Student: What is the target?

Tutor: A Roseovarius protein of the Mor transcription activator family, possibly just one domain of it.

Student: Here is the target sequence: MEREPSWIDEMRADLGEAPVERFLSRAGGMRLYVPGTRIADSLLVTLAGRDIARWISARYAGEYLDVPSGRAQAREGLKHALREAPDTPVNELANRFGVTARRVLQVKAELAEEEEPPLLKVMRKASSE

And the starting design, a 63-residue minibinder: MSEEEKKKIKIIKALKKMQKYLIIWAKQYNEAVKKGEKEEAEFYKEVFELTLKEYNKRLKKLQ

Modelled complex:
């Protein structure tokens, strides 16, 4: 099922996973005003840091943004991070995304399931039934 | 009004807003330079450059 592109997905592509995930952990679920002046002194900069604040202001100055929250965004962020650096320690990812190590392991298993060739998946499933 | 015309009107409004803020941020850059606030000057220079890049990207959608 296709989802429309989100400004979060675009920001991840431009700025990387780690800073975006830190921003989402701090501001997820919030409705933030994006100031049109004195951006450097704003709540946005306090929560997001300068790089993300500039990225957001360039696009949304003078507007309110609803920052996504919820487990789906954290899951997608974890999957992207694991694809980029599969060797990242589990505890580092847990801390980065504000989740348990168990949750990171669950997402790693989901990612491995998604990437398994369909025929091998069918064979493995048949042998474990 | 068609959905295509509504989309173009929204893009035009966004472009006008970006022009307004390009001027504002250029002024804030100049003020920071006058005060010797190099870190703040760099901040507004970079947001100006990012906004100009986004402006050009949106402008192409009208063409």
């Amino acid at each position: 099922m296709e989802r429309e592109p989100s400004w979060i997905d675009e920001m991840r592509a431009d700025l990387g996973e780690a800073p975006v995930e830190r921003f989402l952990s701090r501001a997820g679920g919030m409705r933030l005003y994006v100031p049109g002046t004195r951006i450097a002194d704003s709540l946005l900069v306090t929560l997001a840091g300068r790089d993300i604040a500039r990225w957001i202001s360039a696009r949304y100055a003078g507007e309110y943004l609803d920052v996504p929250s919820g487990r789906a965004q954290a899951r997608e962020g974890l999957k992207h991070a694991l694809r980029e650096a599969p060797d990242t320690p589990v505890n580092e990812l847990a801390n980065r995304f504000g989740v348990t190590a168990r949750r990171v392991l669950q997402v790693k298993a989901e990612l491995a399931e998604e990437e398994e060739p369909p025929l091998l998946k069918v064979m493995r499933k048949a042998s474990s039934e | 009004m068609s959905e295509e015309e509504k989309k173009k009107i929204k893009i035009i409004k966004a472009l006008k807003k970006m022009q307004k803020y390009l001027i504002i941020w250029a002024k804030q850059y100049n003020e920071a330079v006058k005060k010797g606030e190099k870190e703040e000057a760099e901040f507004y220079k970079e947001v100006f450059e990012l906004t100009l890049k986004e402006y050009n990207k949106r402008l192409k959608k009208l063409q």

Where do they meet?

Tutor: The site spans target Y33, G36 to A40, R50, R54 and S57 to E63, mixing small and nonpolar residues with arginines. The binder faces it with K17, Y21 and W25 on helix 1, and F43, Y44, E46, V47, L50, T51, E54 and K57 on helix 2. Every structure and binding outcome here comes from computation rather than experiment.

Student: What's the verdict on the first mutation, K57L?

Tutor: Unfavorable: weaker predicted binding. Binder K57 forms a salt bridge with target E10. Leucine has no charge to offer, and the variant cannot be placed reliably on the target. The starting sequence remains the working design.

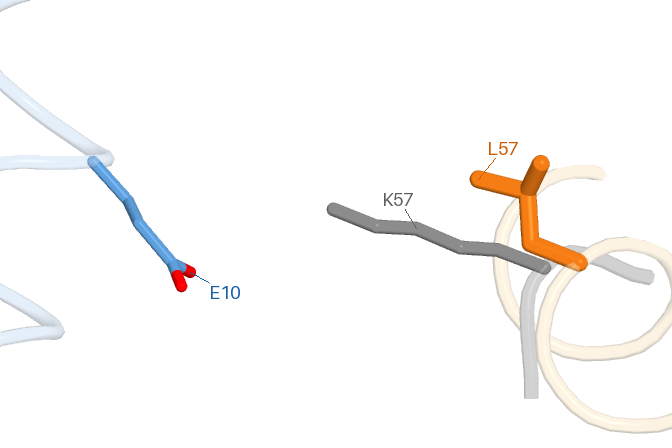
K57L near target E10, with the old side chain gray, the new one orange and target residues blue. Only one of the repeated predictions is pictured each time, with dashes for its possible hydrogen bonds; the text counts only contacts that most of the models share.

Student: Does L22A make it bind better?

Tutor: Yes, predicted binding goes up. Neither residue at this helix 1 position touches the target steadily, but binder Y21 gains contact with target G62, and binder T51 gains a hydrogen bond to the backbone of target A58. The smaller side chain may let the helices settle differently. L22A joins the working design.

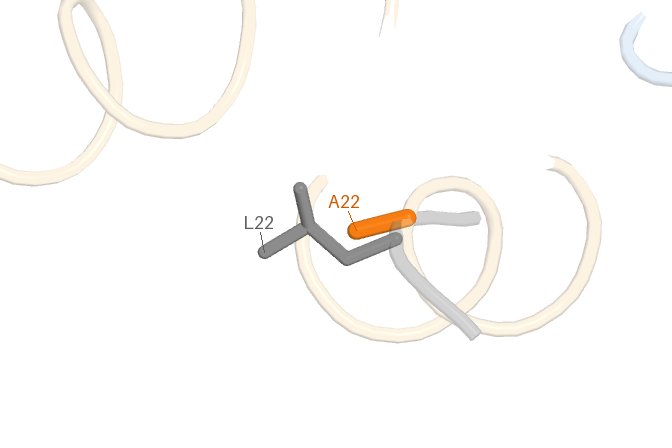
L22A, with no target residue close enough to draw.

Student: Tell me what E46W does to affinity.

Tutor: It lowers the predicted affinity. Binder E46 lies against target R54 and pairs with its charge. Tryptophan keeps the contact but loses the salt bridge, suggesting that the charge matters.

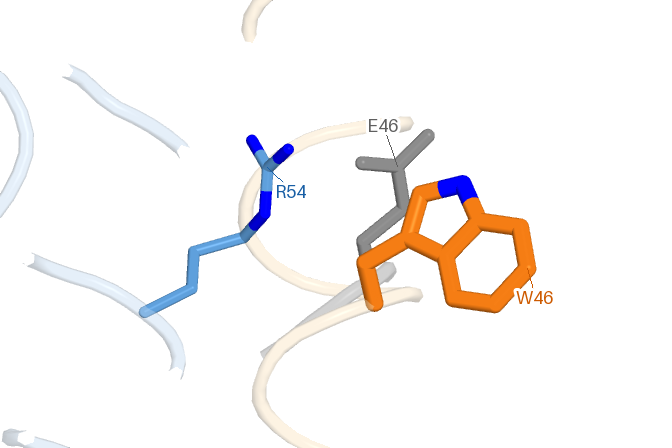
E46W beside target R54.

Student: How does F43L fare?

Tutor: Unfavorably, with weaker modelled binding. The binder's phenylalanine reaches target I39, A40, V45, R50 and R54. Leucine loses I39 and V45, and neighboring binder Y44 loses its hydrogen bond to the I39 backbone. This hollow seems to need the ring's breadth.

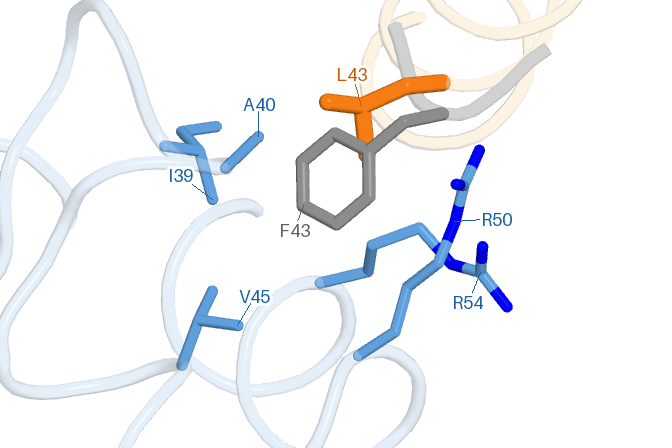
F43L among target I39, A40, V45, R50 and R54.

Student: Does L50Y improve binding?

Tutor: No, it is predicted to bind far worse. Binder L50 rests on target R54. Tyrosine also reaches W55 and A58, but binder T51 loses its packing and hydrogen bond with A58, and binder K17 stops packing against target E63. The bulky ring probably displaces the binder.

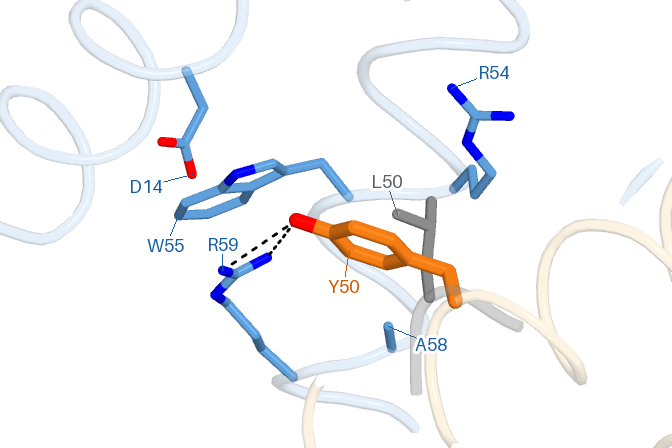
L50Y with target D14, R54, W55, A58 and R59.

Student: What does Q28S do to affinity?

Tutor: Lowers it, in the prediction. Binder Q28, on helix 1, grazes the target's G36, T37 and R38 loop. Serine, probably too short, makes no steady contact, and binder T51's hydrogen bond disappears.

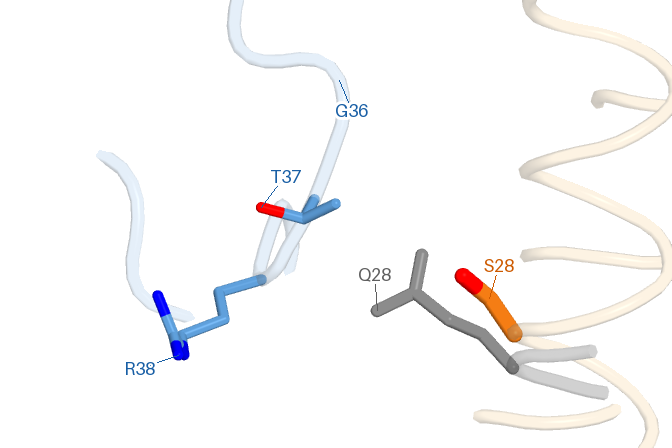
Q28S near target G36, T37 and R38.

Student: What's the verdict on V47R?

Tutor: Very unfavorable: much weaker predicted binding. Binder V47 nestles against target R54 and A58, while the arginine variant has no dependable pose. A long, positive side chain would plausibly be crowded there and repelled by the target's arginines.

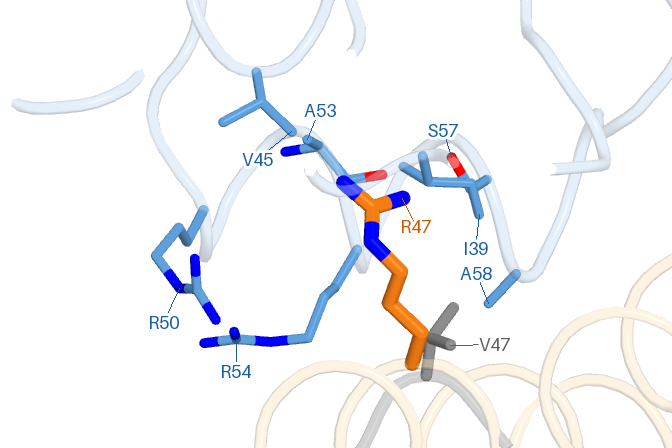
V47R laid onto the earlier design's pose, near target I39, R50, R54 and A58.

Student: Does Q28D bind better?

Tutor: No, computed binding weakens. Aspartate could in principle pair with target R38, but it only brushes that residue and loses glutamine's light contact with G36 and T37. Binder T51's hydrogen bond goes too.

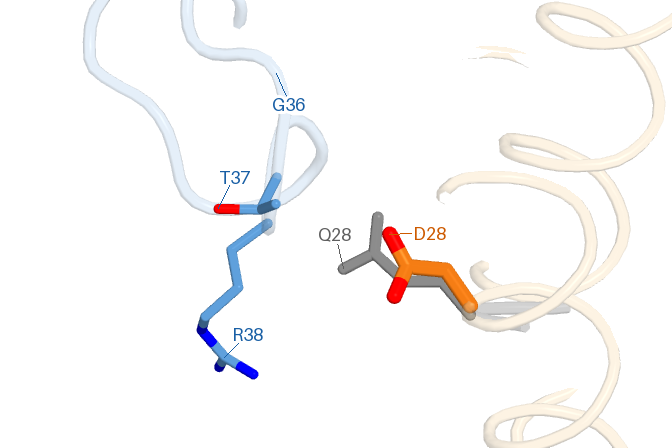
Q28D near target G36, T37 and R38.

Student: Tell me how K57S affects affinity.

Tutor: It is expected to fall. In the working design, binder K57 only just reaches target E10. Serine has no steady contact, and binder T51's bond is lost. With both leucine and serine faring worse, even a loose charge attraction may help here.

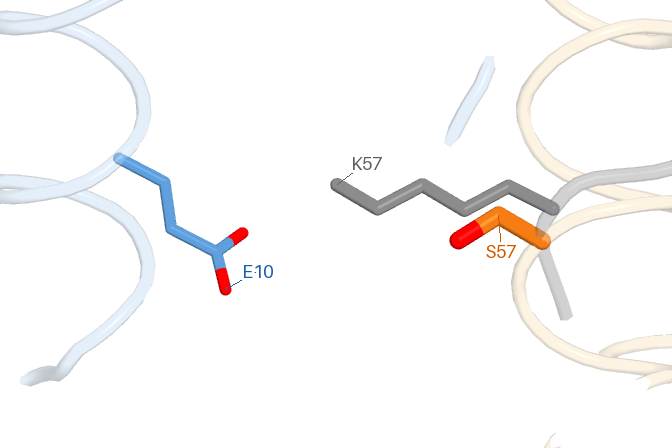
K57S near target E10.

Student: And the verdict on L50I?

Tutor: Unfavorable: weaker modelled binding. Isoleucine keeps target R54 and adds A58, but binder T51 loses its hydrogen bond to A58. As isoleucine is leucine's size, branched nearer the backbone, shape appears to matter.

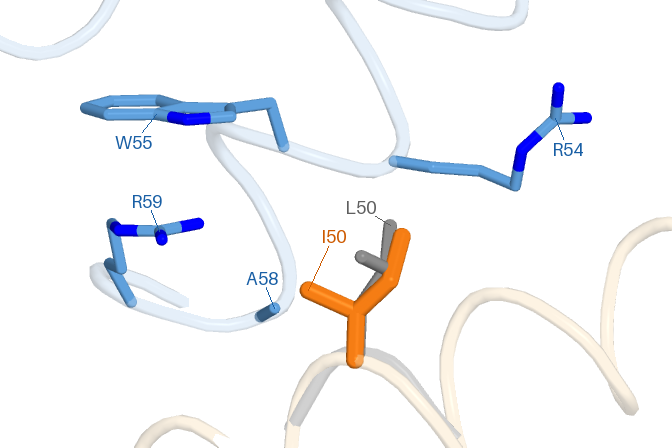
L50I with target R54, W55, A58 and R59.

Student: Is Q28H an improvement?

Tutor: No, predicted binding drops. Histidine settles against target T37, replacing glutamine's light touch on three loop residues, and binder T51's bond again disappears. One firmer contact apparently doesn't compensate.

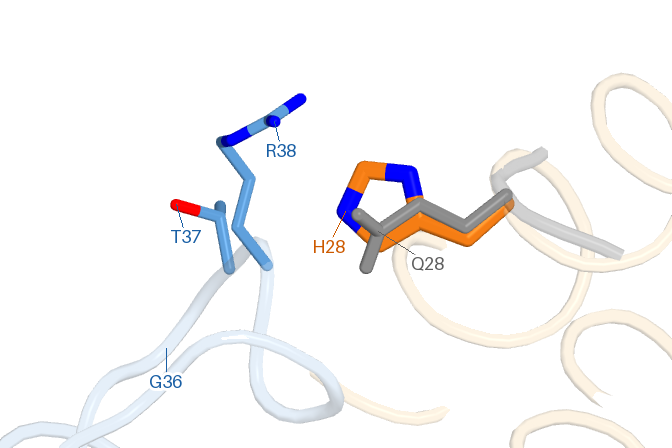
Q28H near target G36, T37 and R38.

Student: What happens to affinity with L50F?

Tutor: The predicted affinity falls sharply. Leucine's contact with target R54 gives way to an uncertain binding position. Together with tyrosine, this suggests that an aromatic ring fits poorly here.

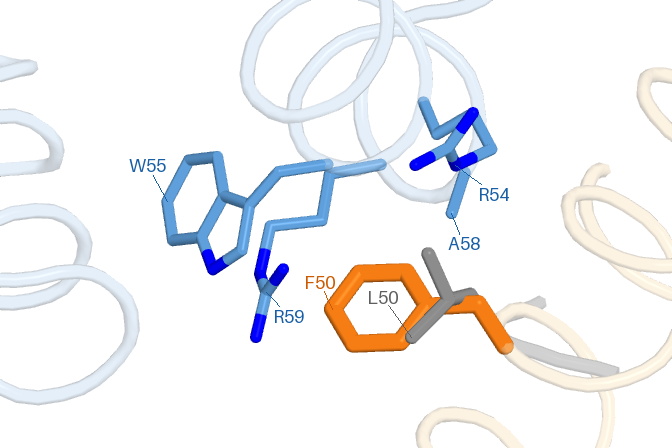
L50F with target R54, W55, A58 and R59.

Student: What's the verdict on M18E?

Tutor: Strongly unfavorable: far weaker computed binding, with no trustworthy pose. Binder M18, on helix 1, only skims target A58 and R59, so contacts explain little. Glutamate may put a charge where the binder needs nonpolar packing.

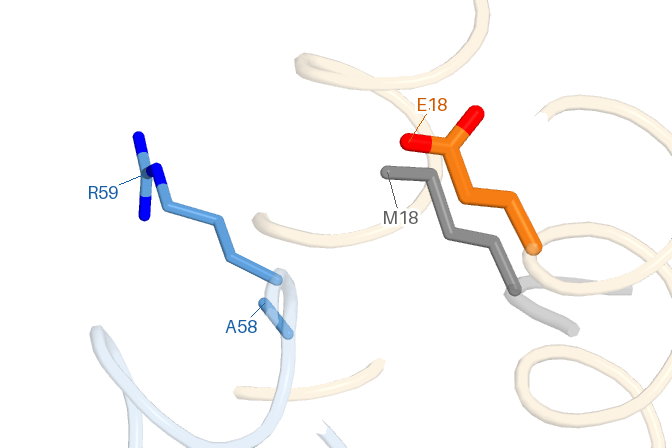
M18E near target A58 and R59.

Student: Does W25F help?

Tutor: Yes, predicted binding goes up. The binder's tryptophan hydrogen-bonds to the target G36 backbone and lies against I39, S57, A58 and A61. Phenylalanine rests on just G36 and S57, while binder Q28 now packs against target T37. Perhaps the smaller ring lets the loop sit closer. Binder T51's hydrogen bond is lost here too, so it is evidently dispensable. W25F enters the working design.

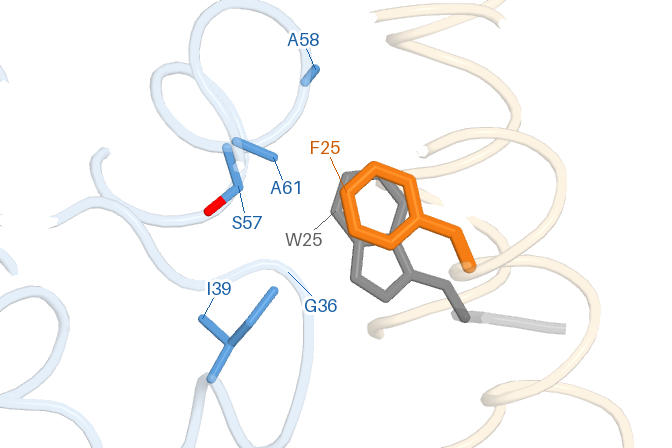
W25F among target G36, I39, S57, A58 and A61.

Student: Tell me what Y21W does to affinity.

Tutor: Lowers it, as modelled. Tryptophan keeps tyrosine's contacts with target G36, A61 and G62 and adds a hydrogen bond to the A61 backbone. However, binder K17, F25 and Q28 lose their packing on target E63, S57 and T37, respectively. The larger ring may prop helix 1 away.

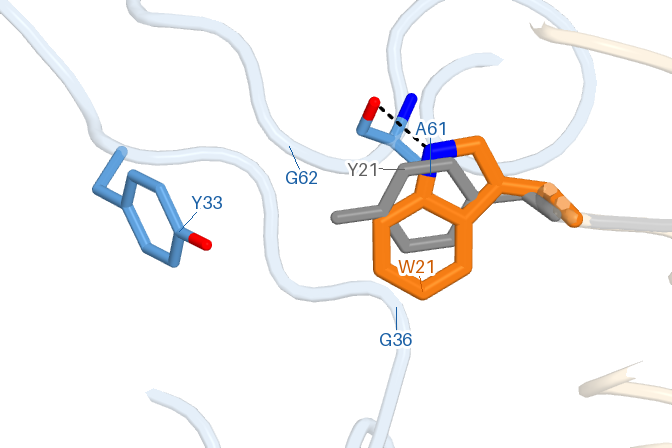
Y21W with target Y33, G36, A61 and G62.

Student: How does K17R come out?

Tutor: Favorably: stronger predicted binding. In the working design, binder K17 touches target E63 and forms a salt bridge with it. Arginine keeps both, adds contact with target Y60, and hydrogen-bonds to the backbones of R59 and A61. Its guanidinium group can donate several hydrogen bonds at once, which likely outweighs binder T51's lost packing on target A58. K17R is carried forward.

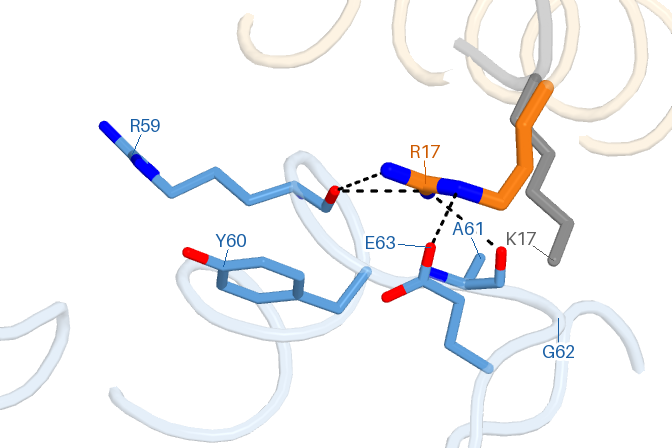
K17R with target R59, Y60, A61, G62 and E63.

Student: Does R58S make it bind better?

Tutor: No, it is predicted to bind much worse, and its placement becomes uncertain. Binder R58, on helix 2, has only glancing contact with target R59 and Y60, which doesn't explain so large a loss.

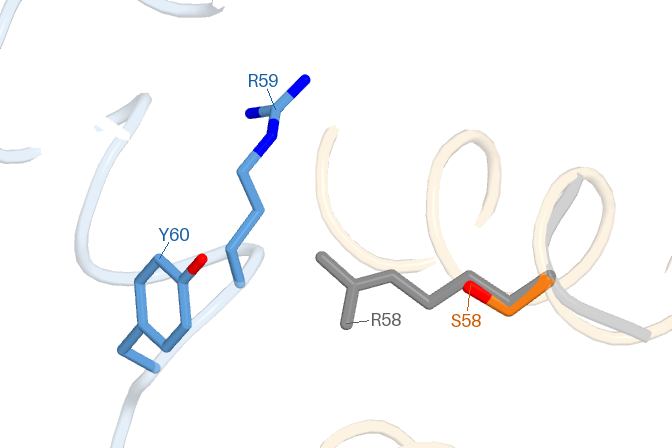
R58S laid onto the earlier design's pose, near target R59 and Y60.

Student: What does L50K do to affinity?

Tutor: It greatly lowers the predicted affinity. Lysine leaves target R54, perhaps repelled by its charge, and merely grazes A58. A new salt bridge between binder E40 and target R50 doesn't make up for it.

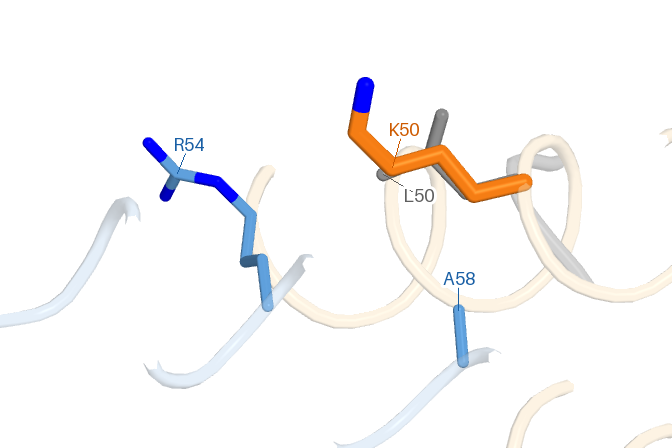
L50K near target R54 and A58.

Student: Which design is best overall?

Tutor: The one carrying L22A, W25F and K17R. Its predicted binding is far better than the start's, and its interface is modelled with confidence.

Its sequence is: MSEEEKKKIKIIKALKRMQKYAIIFAKQYNEAVKKGEKEEAEFYKEVFELTLKEYNKRLKKLQ

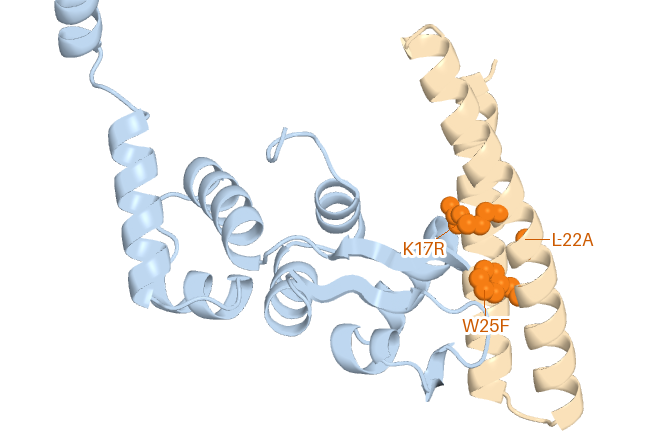
The final complex, target pale blue and binder pale orange, with side chains that differ from the start as orange spheres.

Student: So what does this target want from a binder?

Tutor: On helix 1, the predictions favor arginine at 17, pairing with target E63 and bonding to the nearby backbone. They prefer Y21 and F25 to tryptophans over the small target residues G36, S57, A61 and G62, along with alanine at 22 and glutamine at 28, beside target T37.

On helix 2, they favor F43's ring against target I39, R50 and R54, with compact, nonpolar V47 and L50 along R54. Acidic binder E46 and E54 pair with target R54 and R59, and binder Y44 bonds to the backbone of target R38 and I39, though positions 44 and 54 are untested.

The predictions discourage positive charge at binder 47 or 50, rings or isoleucine at 50, and trading away E46's charge. They also favor keeping binder M18, K57 and R58, however slight their contacts look. Finally, an added contact can cost others elsewhere, so judge each step across the whole interface.